The target is a BIG2 domain-containing protein from Paenibacillus.

Target sequence: MRNHGKKKITVGVEDTRTLRIPLKPGLSVLKCISGNAEVLECTHDRTTVSITGLRPGVTTVCVIIGANGRPAMQLVYAVRVVEQDEE

Starting nanobody, numbered sequentially along the chain: QVQLQESGGGLVQAGGSLRLSCAASGTFDSLYIMGWYRQAPGKEREFVATINPLGYTFYADSVKGRFTISRDNAKNTVYLQMNSLKPEDTAVYYCAVADGGSWFFRGEPDYWGQGTQVTVSS

Backbone model:
């Protein structure tokens, strides 16, 4: 369900999860913002956001969507980063 | 259901300042995006400012440098500090909230307040 824009996501430490962003015609992803760069980082292209877990924790990713560099919409994801492996 | 209650509107002379407040209650979530719109007589409602859960702000070009949006998540309240007011800022100002998938800048928020009148005289 994507009509809320608020979604809970889990990703492992050192793992990357790529999300295809639901876009209306003519819009693209302009920016993604990590709420805590120590816990996760994010990158994007025009239609996707990739979230990489860095340390266990919970934070937010905000995705800015628009056209021609002008913002029109935002999505908010709650992200939990968890340990994947134990030695 | 989210309920929004605005306050702080009124009459002010050009060059003056006003601060609007909007308290959210009900099923409000601190991850929601909050913002302000305005509607002048005979015109369509237009975007003024928005602030996301991470504190990032976006403004209409017509208010940049003069208006500041902020939020207090402990009180579920959004504020609009309006400085250097001009007669063209005269409008009913609406608080708005969206759950992140709604349009804020040129779109349809999920919840609206009742509006508060701001009148700027010359």
């Amino acid at each position: 369900m994507r009509n809320h824009g608020k979604k809970k996501i889990t990703v492992g430490v050192e793992d990357t999860r790529t999300l295809r962003i639901p876009l209306k015609p003519g819009l693209s992803v302009l920016k993604c913002i990590s709420g805590n760069a120590e816990v996760l980082e994010c990158t994007h292209d025009r239609t996707t956001v990739s979230i990489t877990g860095l340390r266990p924790g919970v934070t937010t990713v905000c995705v800015i969507i628009g056209a021609n560099g002008r913002p029109a919409m935002q999505l908010v994801y709650a992200v939990r980063v968890v340990e994947q492996d134990e030695e | 259901q989210v309920q929004l209650q605005e306050s702080g509107g009124g009459l002010v002379q050009a060059g003056g300042s006003l601060r609007l407040s909007c308290a959210a209650s009900g099923t409000f979530d601190s991850l929601y995006i909050m913002g302000w719109y305005r509607q002048a007589p005979g015109k369509e409602r237009e975007f003024v400012a928005t602030i996301n859960p991470l504190g990032y702000t976006f403004y209409a070009d017509s208010v940049k440098g003069r208006f500041t949006i902020s939020r207090d998540n402990a009180k579920n309240t959004v504020y609009l500090q309006m400085n250097s007011l001009k007669p063209e800022d005269t409008a009913v100002y609406y608080c708005a909230v969206a759950d992140g998938g709604s349009w804020f800048f040129r779109g349809e928020p999920d919840y609206w307040g009742q509006g508060t009148q701001v009148t700027v005289s010359s």

All structures and outcomes here are computed predictions, not measurements, and real binding may differ.

## Asn52Arg + Asp99Glu

Is Asn52Arg + Asp99Glu a predicted improvement over the starting nanobody? No, it is a large step backward. In CDR2, Asn52 hydrogen-bonds to target Gln74, while Asp99 in CDR3 does the same with target His4. The variant cannot be placed reliably on the target, and neither substitution can be singled out. The starting sequence remains our working design.

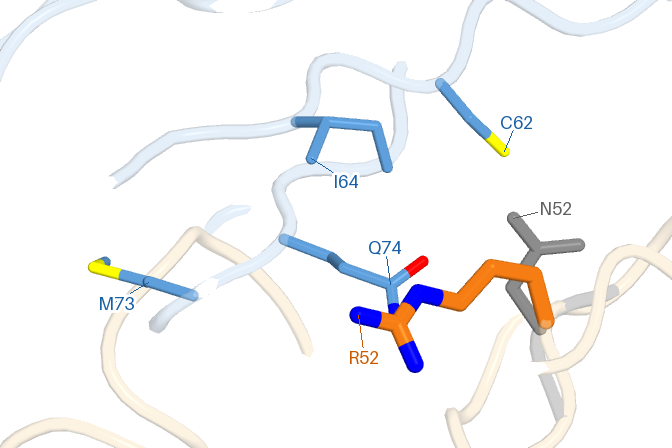
Asn52Arg is overlaid on the earlier pose, with the old side chain gray, the new one orange, and target residues, including Cys62 and Gln74, blue. Only one of the repeated predictions is pictured each time, with dashes for its possible hydrogen bonds; the text goes by what most predictions agree on, which may be fewer bonds.

## Leu54Trp

Would Leu54Trp count as affinity-maturing? No, it erodes predicted affinity. Leu54 in CDR2 rests against target Ile33, Gly35 and Cys62. With tryptophan no dependable pose emerges, perhaps because its double ring is too large for this patch.

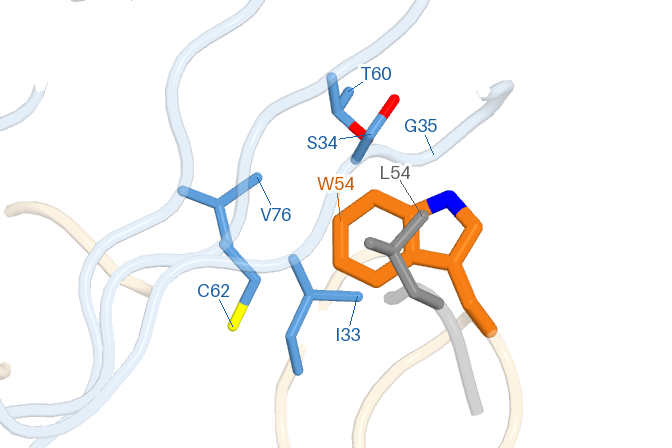
Leu54Trp is shown beside target Ile33, Gly35 and Cys62.

## Asp29Phe + Ile33Ser

Does Asp29Phe + Ile33Ser improve complementarity? No, modelled binding worsens. In CDR1, Asp29 forms a salt bridge with target Lys6, and the binder's Ile33 lies against target Gln74. Losing either the charge or the nonpolar bulk could matter, but the new pose is too uncertain to tell.

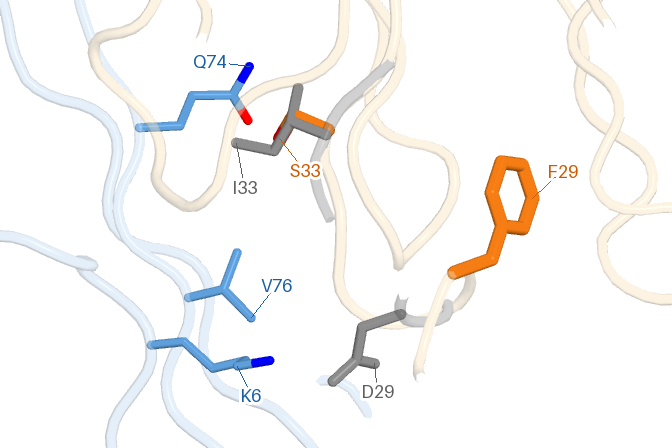
Asp29Phe + Ile33Ser is overlaid on the earlier pose near target Lys6, Gln74 and Val76.

## Gly100Leu + Gly101Met

Weaker or stronger: the binder with Gly100Leu + Gly101Met? Much weaker, by prediction. In CDR3, Gly100 makes a backbone hydrogen bond with target Leu75, and Gly101 grazes the same strand. The variant has no convincing pose; two large side chains may prevent the close approach that glycine allows.

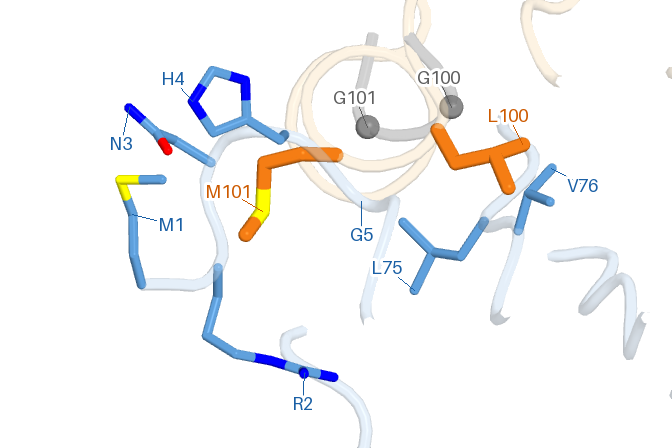
Gly100Leu + Gly101Met is overlaid on the earlier pose near target His4, Leu75 and Val76.

## Phe58Thr + Phe105Leu

Would Phe58Thr + Phe105Leu bind more weakly than the working design, or more strongly? More weakly, the prediction says. Phe58 in CDR2 touches target Ile64, Pro71 and Gln74, while Phe105 in CDR3 covers target Pro71, Ala72 and Gln74. Removing both rings may strip too much packing from one area, though the new contacts are unresolved.

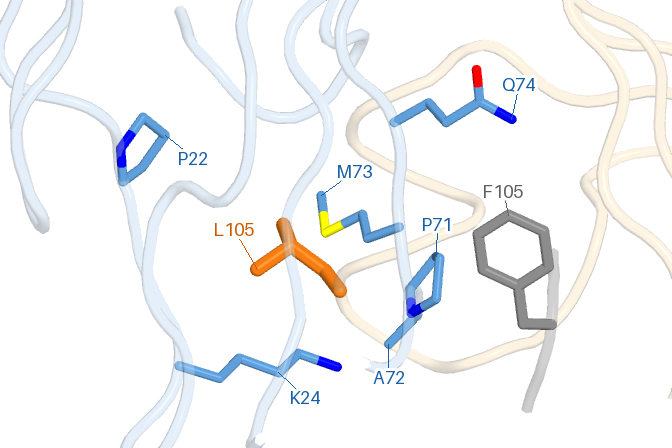
Phe105Leu is overlaid on the earlier pose near target Pro71, Ala72 and Gln74.

## Asp29Tyr + Gly100Tyr

Is Asp29Tyr + Gly100Tyr an improvement over the working design? No, it is a predicted step backward. CDR1 gives up the charge that pairs with target Lys6, and CDR3 gains a ring where its backbone meets target Leu75. Either could explain why the variant finds no clear placement.

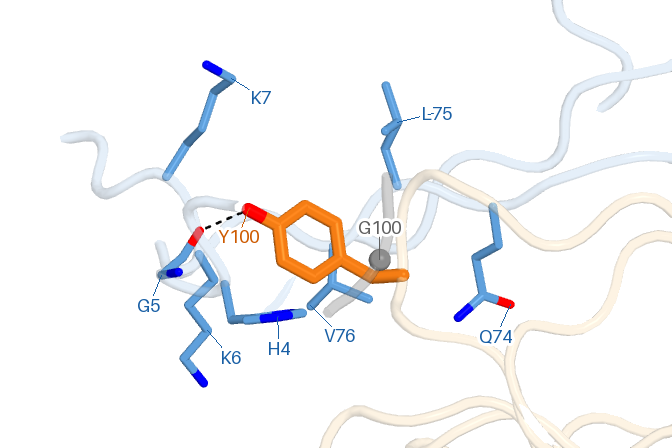
Gly100Tyr is shown with target His4, Lys7 and Leu75.

## Asn52Val + Gly101Leu

Would Asn52Val + Gly101Leu mature affinity? No, computed affinity falls. Valine's side chain cannot reproduce the hydrogen bond from Asn52 to target Gln74, and leucine adds bulk where Gly101 skims the target. Without a trustworthy pose, both remain possible causes.

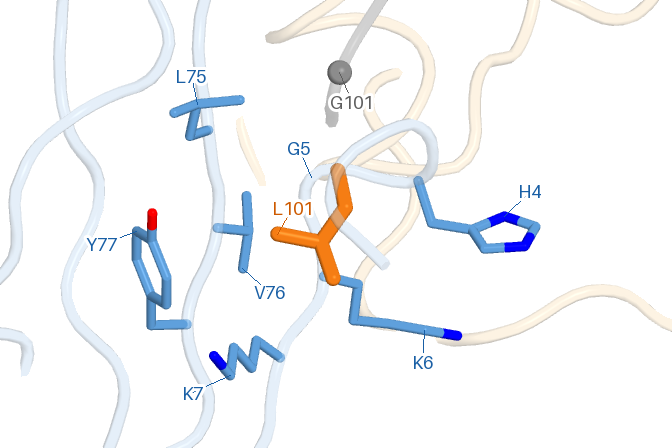
Gly101Leu is overlaid on the earlier pose near target His4, Gly5 and Leu75.

## Ile33Thr

Does Ile33Thr alone improve the fit? No, predicted binding worsens, and the pose becomes uncertain. Threonine keeps isoleucine's branching but is smaller and more polar, which suggests that this CDR1 position needs nonpolar bulk against target Gln74.

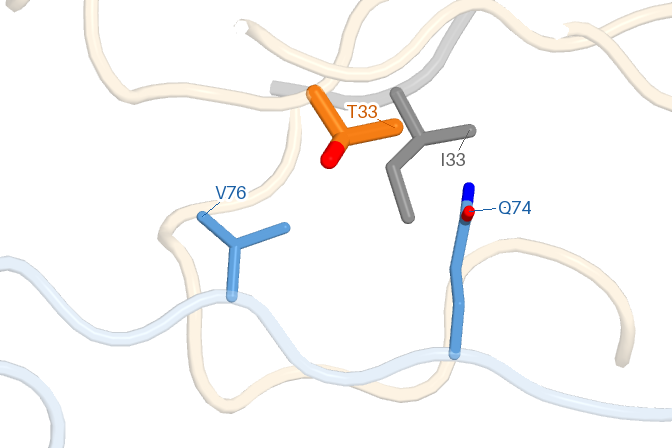
The binder's Ile33Thr is shown with target Gln74 and Val76.

## Asp99Thr + Phe105Tyr

Weaker or stronger with Asp99Thr + Phe105Tyr? Weaker, as modelled. CDR3 loses the carboxylate beside target His4 and adds a hydroxyl to the ring lying on target Pro71, Ala72 and Gln74. No reliable pose is available to show which matters.

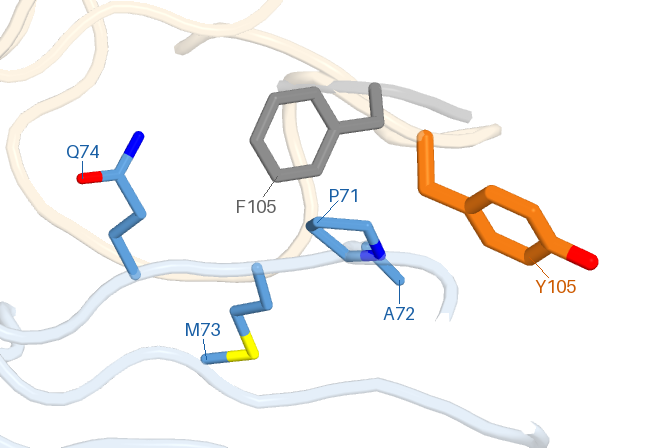
Phe105Tyr is overlaid on the earlier pose beside target Pro71 through Gln74.

## Leu54Ile + Phe58Ile

Would Leu54Ile + Phe58Ile weaken binding or strengthen it? Strengthen it, according to the prediction. In CDR2, Ile54 keeps leucine's contacts with target Ile33, Gly35 and Cys62. Ile58 retains target Pro71 but gives up Ile64 and Gln74. Compact, branched side chains may sit more comfortably here, although the contacts alone do not explain the gain. Both substitutions enter the working design.

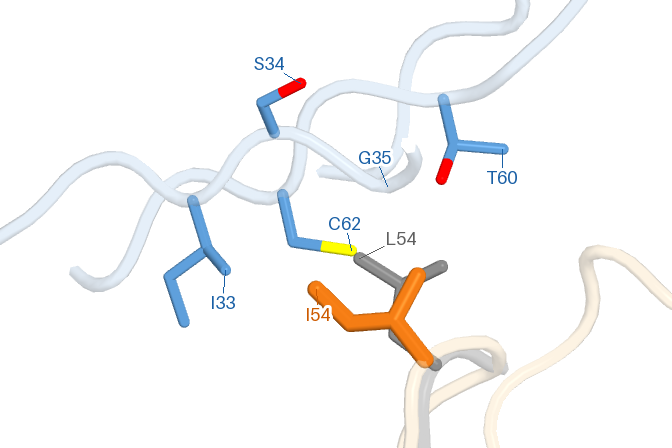
Leu54Ile is shown against target Ile33, Gly35 and Cys62.

## Asp29Leu + Phe105Trp

Is Asp29Leu + Phe105Trp an advance on this new working design? No, predicted binding slips. Position 29 now has no lasting contact with either side chain. Tryptophan extends the reach of position 105 from target Ala72 to Pro71, Met73 and Gln74 as well, but the binder's Leu31 loses target Thr60. More contact at one position need not make a better interface.

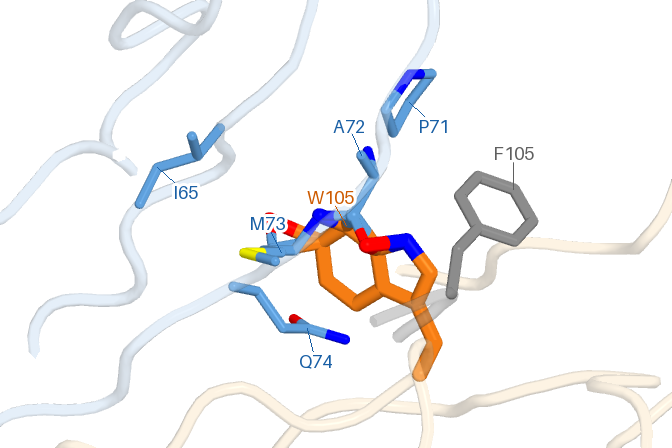
Phe105Trp is shown near target Pro71 through Gln74, with the old binder overlaid on the new pose.

## Gly101Ala + Ser102Asp

Would Gly101Ala + Ser102Asp be affinity-maturing? No, expected affinity stays about flat. In CDR3, Ala101 settles against target Lys7, which glycine only brushes, and Asp102 grazes target Leu75 where serine has no regular partner. These small additions bring no evident benefit, and the pair is not kept.

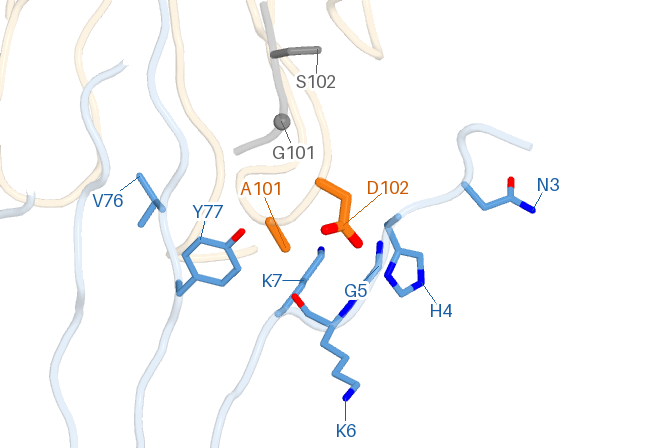
Gly101Ala + Ser102Asp is shown near target His4, Lys7 and Val76, with the old binder overlaid on the new pose.

## Asn52Glu + Asp99Ser

Does Asn52Glu + Asp99Ser improve complementarity? No, computed binding worsens sharply. Asn52 touches target Cys62 and hydrogen-bonds to target Gln74, while Asp99 bonds to target His4. A longer, charged glutamate and a shorter serine may disrupt those pairings, but the variant cannot be positioned with confidence.

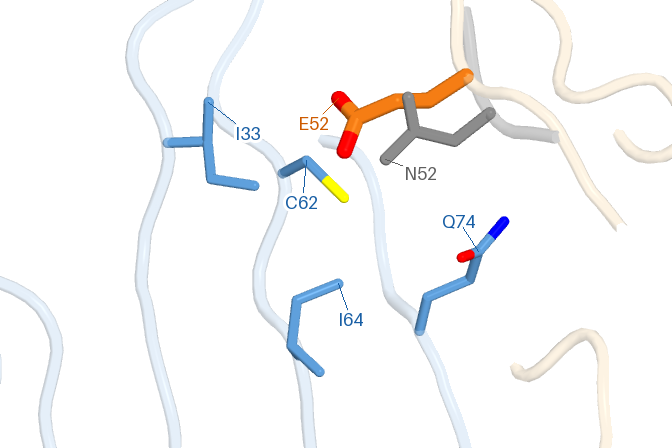
Asn52Glu is shown among target Cys62, Ile64 and Gln74.

## Tyr32Met + Ser102Val

Weaker or stronger: the binder with Tyr32Met + Ser102Val? Stronger, by prediction. Position 32 in CDR1 makes no consistent contact before or after. Val102, unlike serine, forms a backbone hydrogen bond with target Gln74. Asp99 also gains a salt bridge to target Lys6, and Trp103 gains packing against target Lys24 and Leu27. Valine favors an extended backbone and may help CDR3 align with the target strand, though methionine could contribute indirectly. Both are carried forward.

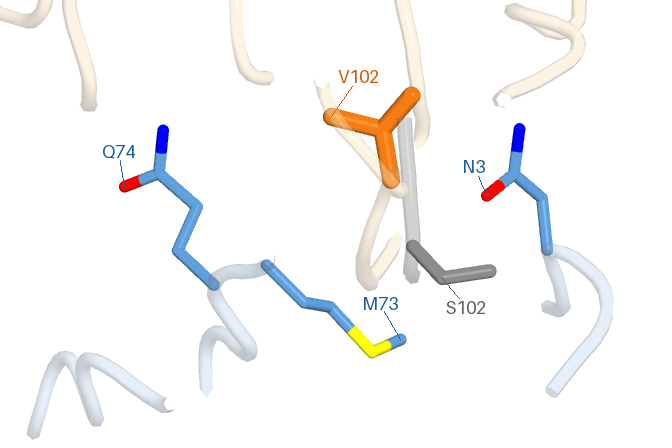
Ser102Val is shown with target Asn3, Met73 and Gln74.

## Gly100Glu

Would Gly100Glu bind more weakly or more strongly than the working design? More weakly, as modelled. Glutamate reaches target Lys7 but loses glycine's backbone hydrogen bond, by now made with target Val76. CDR1 also loses contacts with target Lys6 and Thr60. Together with the leucine and tyrosine variants, this suggests that a side chain here disturbs the loop's fit.

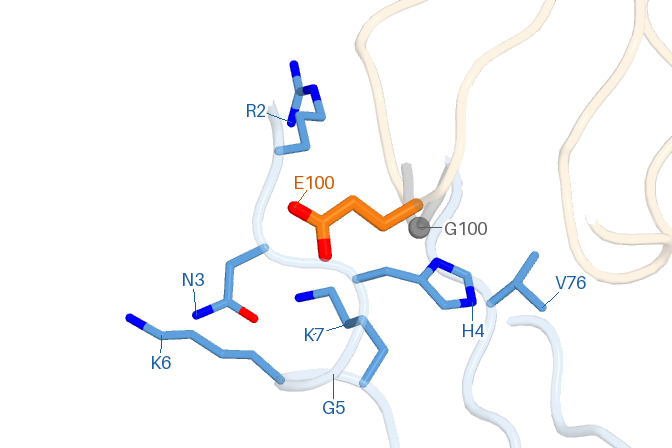
Gly100Glu is shown near target Lys6, Lys7 and Val76.

## Ile33Gln

Is Ile33Gln in the binder an improvement? No, it is a large predicted setback. Isoleucine lies against target Gln74 and Val76; glutamine adds a hydrogen bond to the former but abandons the latter. Asn52 shifts its packing from target Cys62 to Gln74, and Gly100 loses its backbone bond to target Val76. As with serine and threonine, a polar group seems a poor exchange for nonpolar packing.

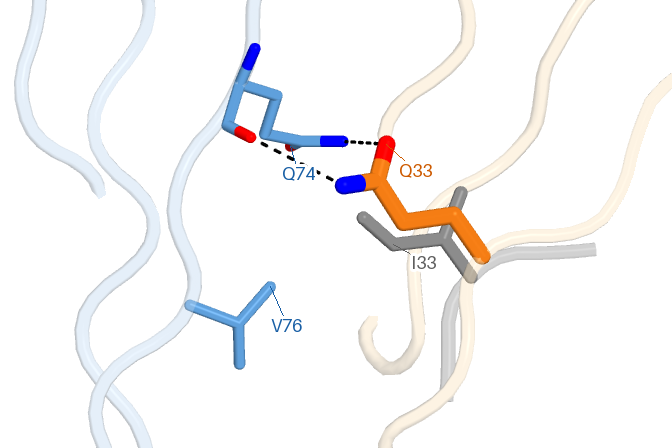
The binder's Ile33Gln is shown beside target Gln74 and Val76.

## Phe104Asp

Would Phe104Asp count as affinity-maturing? Yes, predicted affinity rises. Phe104 in CDR3 spans target Pro71 through Gln74 and makes a backbone bond with Ala72, whereas aspartate touches only target Met73. The pose shifts, however. Leu31 trades target Thr60 for Val76 and Ala78, and Tyr56 reaches target Lys31, while Asp29 and Asn52 let go of target Lys6 and Cys62, respectively. The benefit may come from this resettling more than from aspartate's own contact. Asp104 joins the working design.

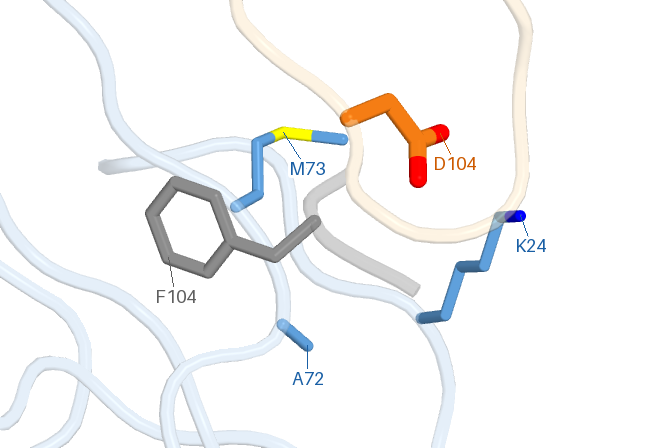
Phe104Asp is shown near target Lys24, Ala72 and Met73, with the old binder overlaid on the new pose.

## Asp99Glu + Arg106Asp

Does Asp99Glu + Arg106Asp improve the fit? No, modelled binding is essentially unchanged. Both CDR3 positions are peripheral in this pose: residue 99 goes from grazing target Arg2 to grazing Met1, and residue 106, previously unengaged, just reaches target Ala72. Asp104 gains a salt bridge to target Lys24 without net benefit, and the pair is set aside.

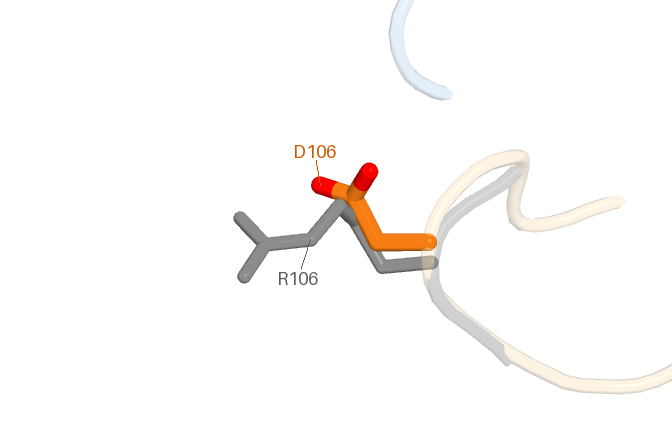
Arg106Asp is shown with no target residue near enough to draw.

## Leu31Thr

Weaker or stronger with Leu31Thr? Neither; predicted binding is roughly equal. In CDR1, threonine keeps leucine's contacts with target Val76 and Ala78 but loses Lys7, while Asp104 again pairs with target Lys24. The loss and gain may offset each other, and Leu31 stays.

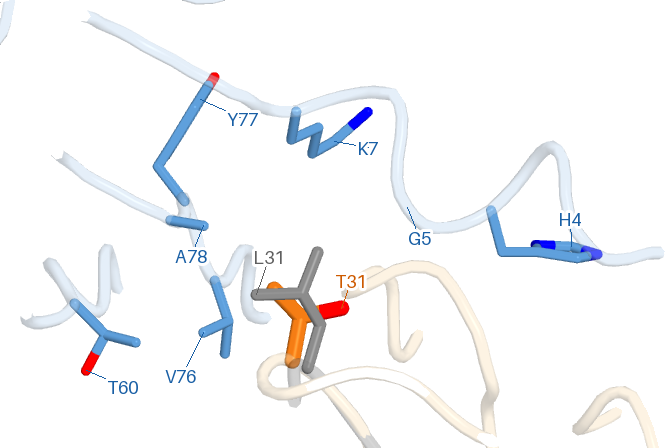
Leu31Thr is shown with target Lys7, Val76 and Ala78.

## What does this target want?

The best design carries Tyr32Met + Leu54Ile + Phe58Ile + Ser102Val + Phe104Asp. It is predicted to bind far better than the starting nanobody, with moderate confidence in its modelled interface.

Final sequence: QVQLQESGGGLVQAGGSLRLSCAASGTFDSLMIMGWYRQAPGKEREFVATINPIGYTIYADSVKGRFTISRDNAKNTVYLQMNSLKPEDTAVYYCAVADGGVWDFRGEPDYWGQGTQVTVSS

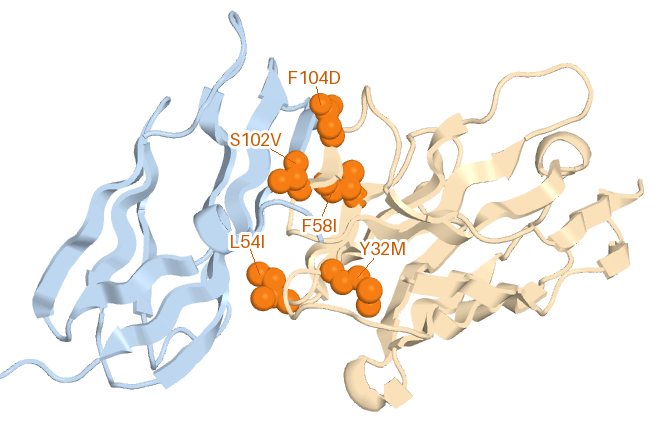
The final complex is shown with the target pale blue, the binder pale orange, and the substituted side chains as orange spheres.

The predictions favor a binder built around the target strand from Arg70 to Ala78. In CDR3, Gly101, Trp103 and Phe105 make backbone hydrogen bonds with target Val76, Gln74 and Ala72, respectively, while Val102 rests on target Met73 and Leu75. This loop appears to want glycine at 100, a small residue at 101 and a strand-friendly one at 102. Aspartate is preferred to phenylalanine at 104, whereas every pair that replaces Phe105 fares worse.

Target Gln74 is the hub, hydrogen-bonded by the binder's Thr50 and Asn52 and flanked by its Ile33. The predictions favor keeping position 33 nonpolar and position 52 as asparagine, although the latter is only ever changed in pairs. Medium-sized aliphatic side chains suit 54, facing target Ile33, Gly35 and Cys62, and 58, facing target Pro71. Position 31 accepts leucine or threonine, and Asp61 and Asp110 add salt bridges to target Arg70 and Arg2.

The predictions argue against polar residues at binder position 33, tryptophan at 54 and large side chains at 100. They also caution against gaining one local contact at the expense of the backbone pairing and packing around it.